# Minibinder design against PHIKZ218.1

Target, PHIKZ218.1: MNEAIISLDRRGAHHLGSRGYPIRSIGDVTVFDLNHNQLYPKIHSLKDQNHDGWHSISVDDENGVTAYTFVLNMDLNLGWLRPKQPNVGGGYIKIKFEQ

Starting binder: SLEEEVIDFVASFVKKVKKRPEEEREKLIKSFIKMLKDTLEEFEKEGEASEMLKAIMEEIFKGLFKAVSDEGLEKMKKVLKKMKKEVKKEEENQ

The two are predicted to dock like this:
Amino acid sequence: MNEAIISLDRRGAHHLGSRGYPIRSIGDVTVFDLNHNQLYPKIHSLKDQNHDGWHSISVDDENGVTAYTFVLNMDLNLGWLRPKQPNVGGGYIKIKFEQ
Amino acid sequence: SLEEEVIDFVASFVKKVKKRPEEEREKLIKSFIKMLKDTLEEFEKEGEASEMLKAIMEEIFKGLFKAVSDEGLEKMKKVLKKMKKEVKKEEENQ
Repeated sequence: MNEAIISLDRRGAHHLGSRGYPIRSIGDVTVFDLNHNQLYPKIHSLKDQNHDGWHSISVDDENGVTAYTFVLNMDLNLGWLRPKQPNVGGGYIKIKFEQ
Repeated sequence: SLEEEVIDFVASFVKKVKKRPEEEREKLIKSFIKMLKDTLEEFEKEGEASEMLKAIMEEIFKGLFKAVSDEGLEKMKKVLKKMKKEVKKEEENQ
């Protein structure tokens, strides 16, 4: 199981670490605030679409309402998180993925 | 603002691409442009695509088509900084 952490700033998503590599798919995403509390601990669905190394990911909360979306390119080690509900603030994301 | 977020994201992309080998740039820029166009369509569908955002995106696409060279990338960085200042100025006036 491969795992990466992507740090978020107030203006969007950034990444942790210096290494990039291509990935095939994202299997799981967990979002944390800056105090390490898990946000949206129960999700209804996660959807991953890969276009030329850019993964578009949508995460719905337990009620099926989209909580956030993001785009991610692991080869570039670059992403952008877009909250779709109030109070999805800064923090970090743990991503589990397949190469 | 959404305009500032887009500008910052594109600036981050330019920074990443500059560190990659020159032979990879055209491919990386083309895929990024495609992703941005898809993202703009989502913004339009969701009613988030202001005229300012559309104008910013047009300038970004124009600059990215030229950004294969180091000179083009440096020009793109300057354009992004200028746009960010203009966005901040408009936000302060509102």

All structures and changes in binding described here came from computational predictions of the interface, not from measurements.

## Variant 1

Substituting S to A at position 12 and F to I at position 43 was predicted to be tolerated, and the starting design remained the incumbent. Position 12, in the binder's first helix, only grazed target L78 with either side chain. In the second helix, F43 had rested against target W80 and R82, whereas the smaller I43 kept only R82. Binder E46 gained a salt bridge to R82, which may have offset the lost packing.

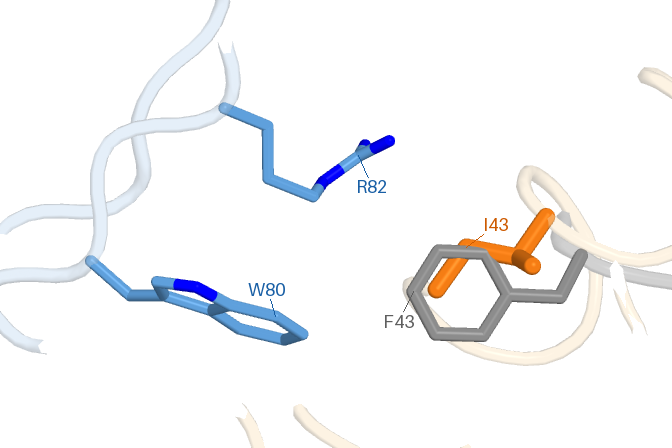
F to I at position 43 beside target W80 and R82, with the old side chain gray, the new one orange and target residues blue. Each close-up shows one of several predicted models, with close polar atoms joined by dashes; the description keeps to bonds found in a majority of the models.

## Variant 2

With K to Y at position 16 and E to Q at position 42, the binder was predicted to bind worse. In the first helix, K16 had packed against target L76 and hydrogen-bonded to the N77 backbone; Y16 turned to H15 and L78 instead. Neutral Q42 could not keep the salt bridge to target R82, and binder R20 lost its hold on target D75. The new ring contacts apparently did not repay these polar losses.

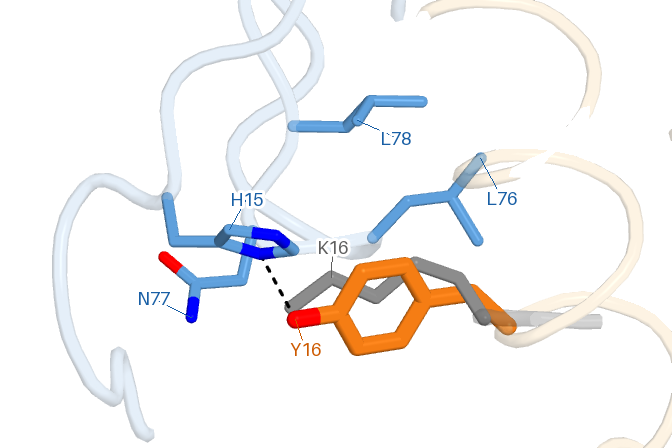
K to Y at position 16, with target H15, L76, N77 and L78.

## Variant 3

The combination of E to Y at position 5, D to E at position 8 and F to W at position 32 was predicted to be severely damaging. No reliable binding arrangement emerged, so the new contacts could not be read. In the incumbent, binder E5 lay against target R11 and hydrogen-bonded to W80, F32 met target W54, and D8 had no consistent partner. Larger rings at the two contacting positions may have been hard to accommodate.

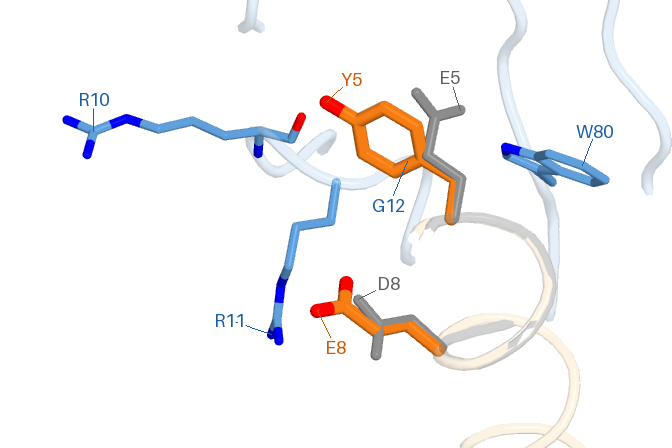
E to Y at position 5 and D to E at position 8, overlaid on the earlier design's pose near target R10, R11, G12 and W80.

## Variant 4

Substituting L to V at position 2, D to Y at position 8 and T to L at position 39 left predicted binding essentially unchanged, and the incumbent stayed. Shortening binder L2 removed most of its contact with target W80. Meanwhile Y8 reached target A13, and L39, in the second helix, settled against V71 and W80 where threonine had made only glancing contact. The hydrophobic gains and losses plausibly cancelled.

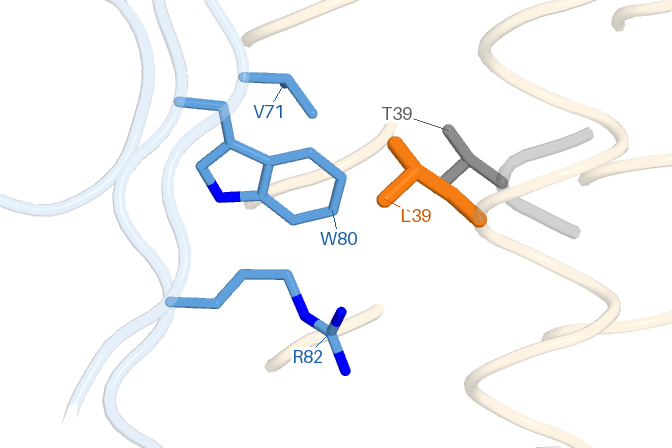
T to L at position 39, with target V71, W80 and R82.

## Variant 5

Together, E to M at position 5, L to Y at position 28 and E to Q at position 46 were predicted to destabilize the complex. Binder M5 still lay on target W80 but lacked glutamate's hydrogen bond and its contact with R11. At the end of the second helix, Q46 reduced a salt bridge with target K84 to a hydrogen bond. Y28 extended from target L76 to D75, perhaps displacing binder R20, which lost its bonds to D75.

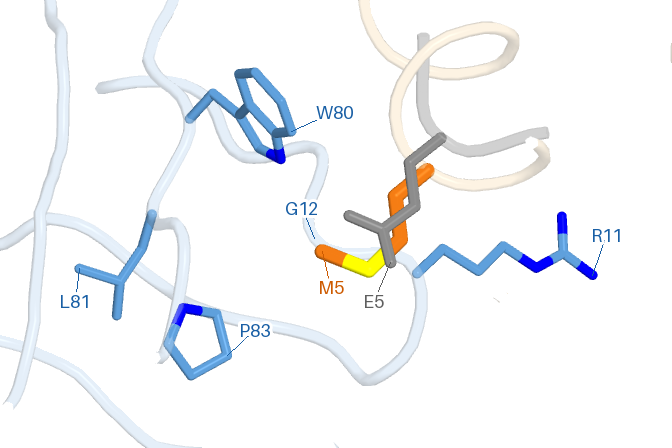
E to M at position 5, with target R11, G12, W80, L81 and P83.

## Variant 6

The binder was predicted to bind worse after M to W at position 35 and E to D at position 42, both in its second helix. Flexible M35 had lain across target W54 and V71. The rigid W35 kept V71, reached W80 and hydrogen-bonded to S56, but left W54. D42 lost the salt bridge to target R82 despite keeping its charge, suggesting that glutamate's extra length mattered.

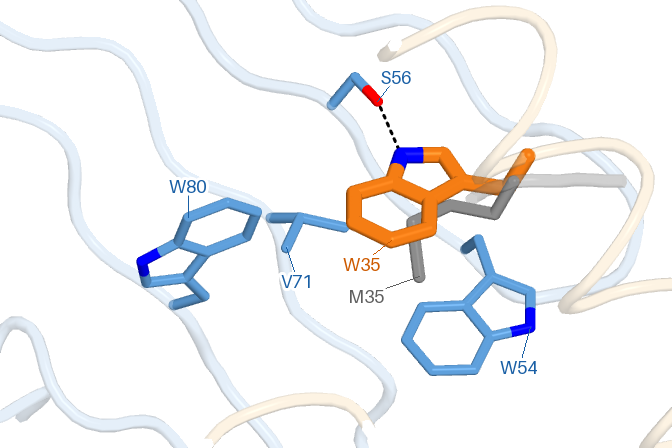
M to W at position 35, with target W54, S56, V71 and W80.

## Variant 7

Substituting E to R at position 5, L to V at position 28 and F to N at position 43 was predicted to be strongly damaging. Binder R5 lost target W80 and lay against R11, bringing two positive side chains together. N43 hydrogen-bonded to target R82 but also gave up W80, while V28 still met L76. Charge repulsion and the loss of cover on W80 were both plausible causes.

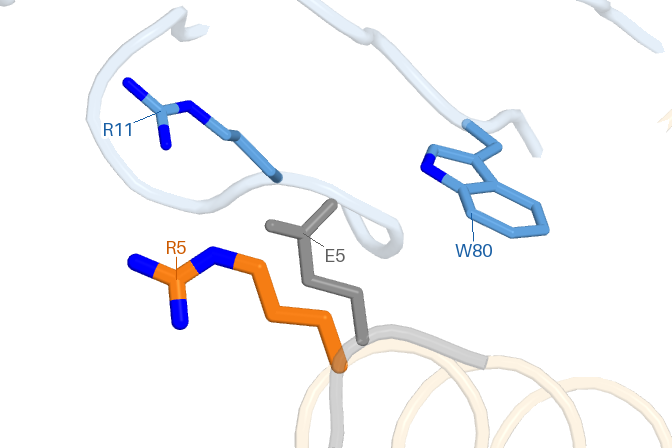
E to R at position 5, with target R11 and W80.

## Variant 8

A variant carrying E to I at position 5, K to H at position 34 and E to W at position 42 was predicted to bind worse. Binder I5 retained packing on target W80 without the hydrogen bond or the R11 contact. W42 lay against target R82 and K84 in place of a salt bridge, and H34 lost a marginal contact with target H51. Nonpolar bulk seemed a poor replacement for acids beside these basic residues.

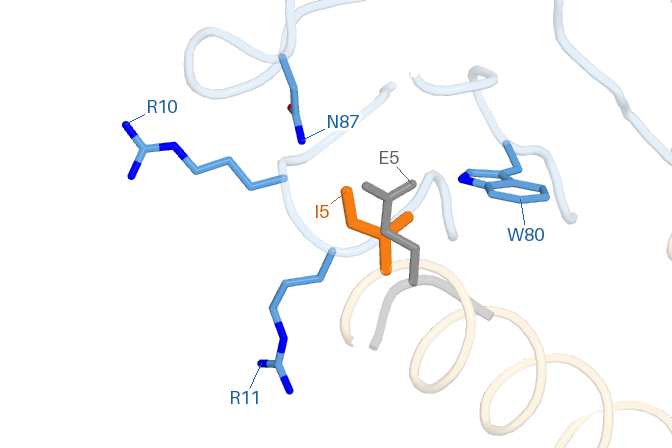
E to I at position 5, with target R10, R11, W80 and N87.

## Variant 9

S to A at position 12, F to I at position 43 and E to P at position 51 were predicted to be tolerated together, without displacing the incumbent. Binder A12 stayed at the margin of target L78, I43 only brushed W80 and R82, and E46 again picked up R82. The sole addition to variant 1 was the proline in the third helix, which, like the glutamate it replaced, had no steady target partner.

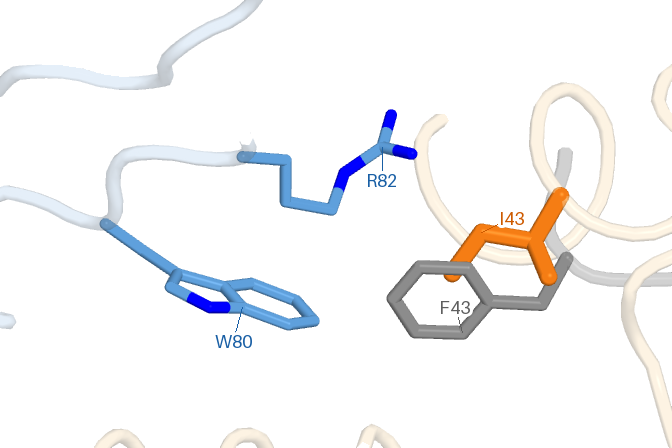
F to I at position 43, with target W80 and R82.

## Variant 10

Substituting F to Y at position 13, F to Y at position 32 and T to V at position 39 was predicted to destabilize the complex. The contacts offered little explanation: binder Y13 kept target W54, L76 and L78, Y32 kept W54, and V39 gained packing on W80. One possibility was that the new hydroxyls sat in a hydrophobic patch without hydrogen-bond partners.

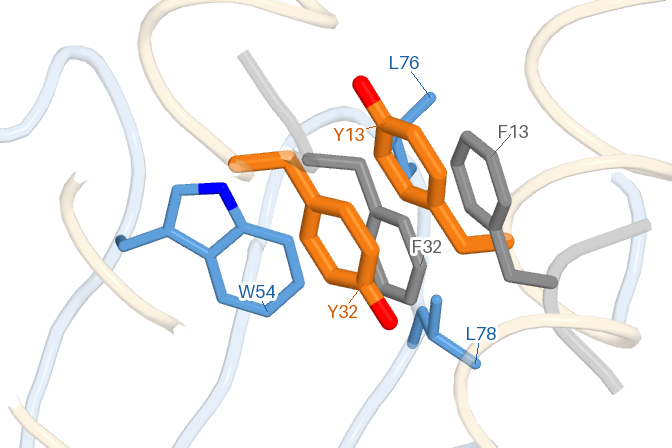
F to Y at positions 13 and 32, with target W54, L76 and L78.

## Variant 11

E to F at position 5, F to I at position 9 and E to Q at position 46 were jointly predicted to be damaging. F9, in the binder's first helix, had spanned target W54, V71, L78, G79 and W80; I9 reached only W80. F5 packed on target R10 and W80 without a hydrogen bond, and Q46 gave up the K84 salt bridge. The binder shifted, with F32, M35 and T39 gaining contact with W80 as V6 and F43 lost it, possibly because isoleucine could not fill the ring's space.

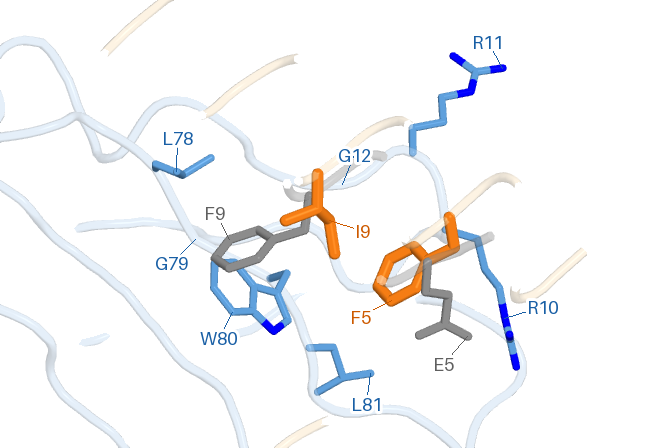
E to F at position 5 and F to I at position 9, with target R10, R11, G12, L78, G79, W80 and L81.

## Variant 12

Three tyrosine substitutions, F to Y at position 9, M to Y at position 35 and E to Y at position 48, were predicted to make the binder bind worse. Binder Y9 kept target L78, G79 and W80 but exchanged W54 and V71 for A13. Y35 retained methionine's partners, and Y48, in a loop, lost a faint contact with target K84. The binder moved, breaking its hydrogen bonds from E5 to W80 and R20 to D75, which suggested little spare room at the center.

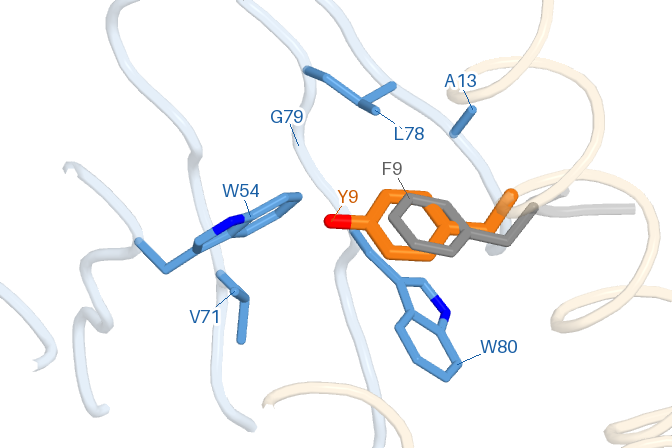
F to Y at position 9, with target A13, W54, V71, L78, G79 and W80.

## Variant 13

Pairing F to E at position 9 with E to D at position 42 was predicted to destabilize the complex severely. The binder had no dependable placement on the target. Its central ring had been replaced by a carboxylate, which would be costly to bury between target W54 and W80. D42 may have added to the damage, having failed to reach R82 in variant 6.

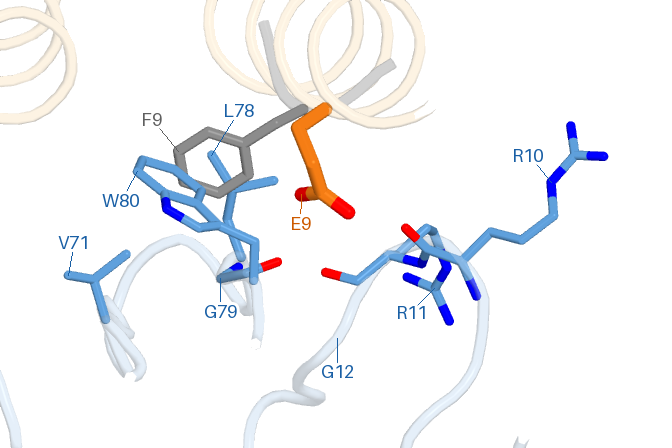
F to E at position 9, with target R10, R11, G12, V71, L78, G79 and W80.

## Variant 14

With E to V at position 5 and L to P at position 28, the design was predicted to bind far worse. Binder V5 kept target R11 and W80 but could not form the hydrogen bond. P28 lost target L76 and, lacking a backbone NH, may have distorted the second helix. New salt bridges from binder E46 and E48 to target R82 did not rescue the variant.

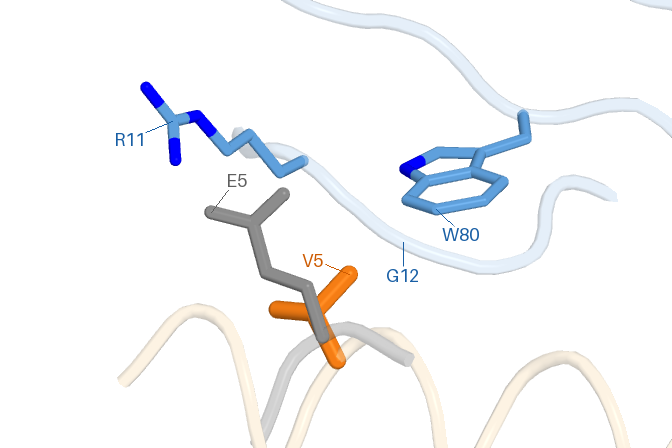
E to V at position 5, with target R11, G12 and W80.

## Variant 15

Substituting S to A at position 31 and D to S at position 38 was predicted to be advantageous, and this variant became the incumbent. In the binder's second helix, S31 had only skimmed target D52 and W54, whereas A31 packed against D52. Position 38 had no steady partner before or after, though neighboring T39 gained contact with target R82 and F9 lost G79. Alanine's helix preference and closer fit may have helped, but the two substitutions were not tested apart.

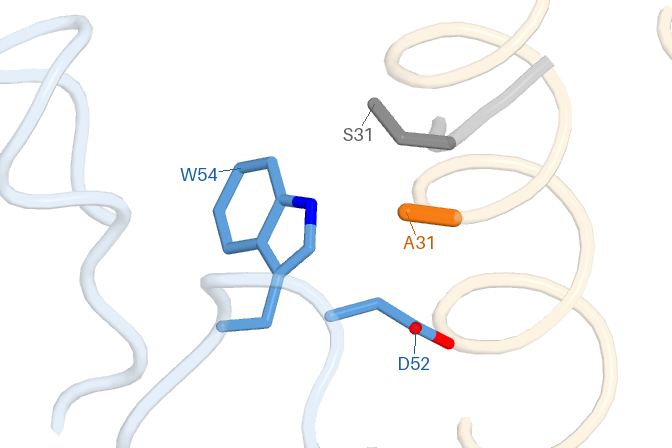
S to A at position 31, with target D52 and W54.

## Variant 16

On that background, F to L at position 13, T to Q at position 39 and E to K at position 71 were predicted to stabilize the complex further, and all were carried into the new incumbent. Binder L13 kept target L78 but relinquished W54 and L76. Q39 preserved the W80 packing and R82 hydrogen bond that threonine made in the incumbent, while position 71, in the fourth helix, stayed clear of the target. Binder F9, L28 and M35 gained contacts with target G79, L76 and W80, respectively. The smaller residue at 13 may have let both helices settle, though no substitution could be credited alone.

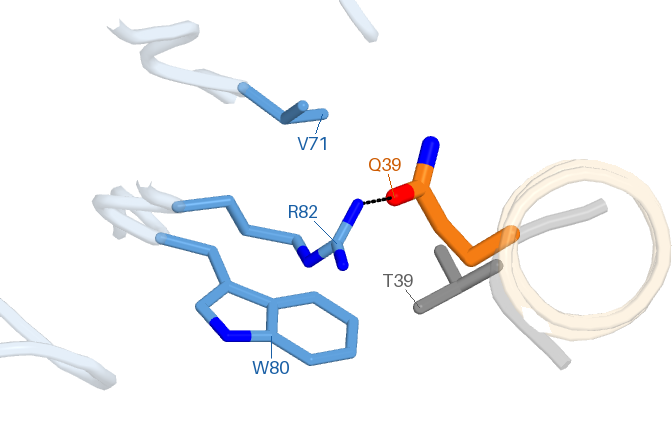
T to Q at position 39, with target V71, W80 and R82.

## Variant 17

F to L at position 9 with F to H at position 32 was predicted to be highly damaging, and the incumbent was retained. No credible bound arrangement was found. Binder F9 had covered target A13, W54, L78, G79 and W80, with F32 also on W54. A smaller aliphatic residue and a more polar ring probably removed too much of that shared hydrophobic surface.

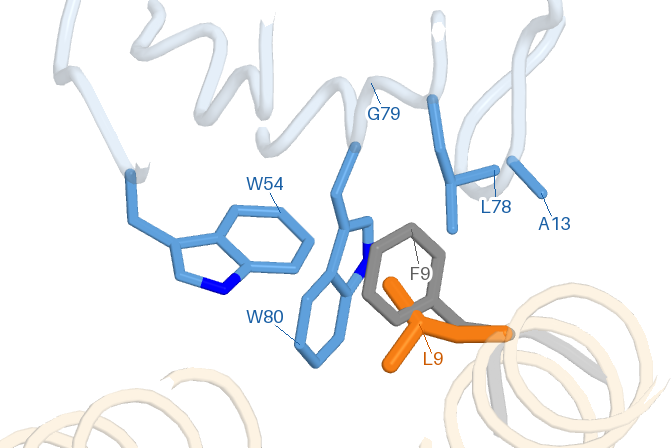
F to L at position 9, overlaid on the earlier design's pose near target A13, W54, L78, G79 and W80.

## The final design and what the target favored

Variant 16 was the best design, with a confidently modelled interface, and was predicted to bind far better than the start. It carried F to L at position 13, S to A at position 31, D to S at position 38, T to Q at position 39 and E to K at position 71.

Final binder: SLEEEVIDFVASLVKKVKKRPEEEREKLIKAFIKMLKSQLEEFEKEGEASEMLKAIMEEIFKGLFKAVSDKGLEKMKKVLKKMKKEVKKEEENQ

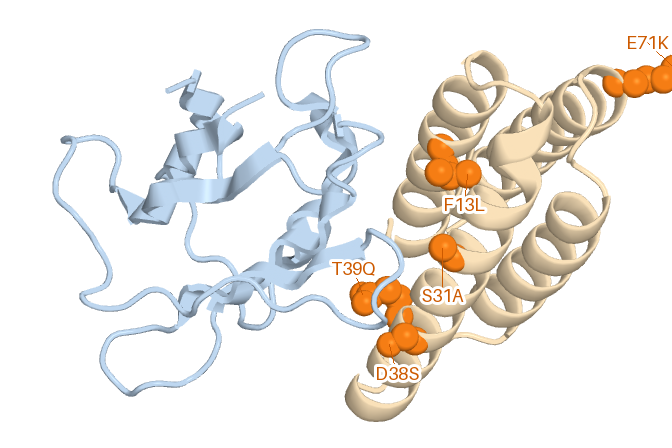
The final complex, with the target pale blue, the binder pale orange and side chains that differ from the start as orange spheres.

The predictions favored two helices covering the hydrophobic strand residues W54, V71, L78 and W80 of the target. Phenylalanine at binder positions 9 and 32 and methionine at 35 formed the center, with leucine at 28 against target L76. Every variant altering these positions fared worse, although always alongside other substitutions. Elsewhere there was more freedom: the best design had leucine at 13, alanine at 31 and glutamine at 39, and isoleucine was tolerated at 43.

Around that center, the predictions favored complementary charges: glutamate at binder position 5 beside target R11 and W80, glutamates at 42 and 46 facing R82 and K84, and arginine at 20 paired with D75. Lysine at 16 hydrogen-bonded to the target backbone near L76. They disfavored variants that shortened, neutralized or reversed those acids, put charge or extra bulk into the hydrophobic center, shrank the ring at 9, or placed proline at 28.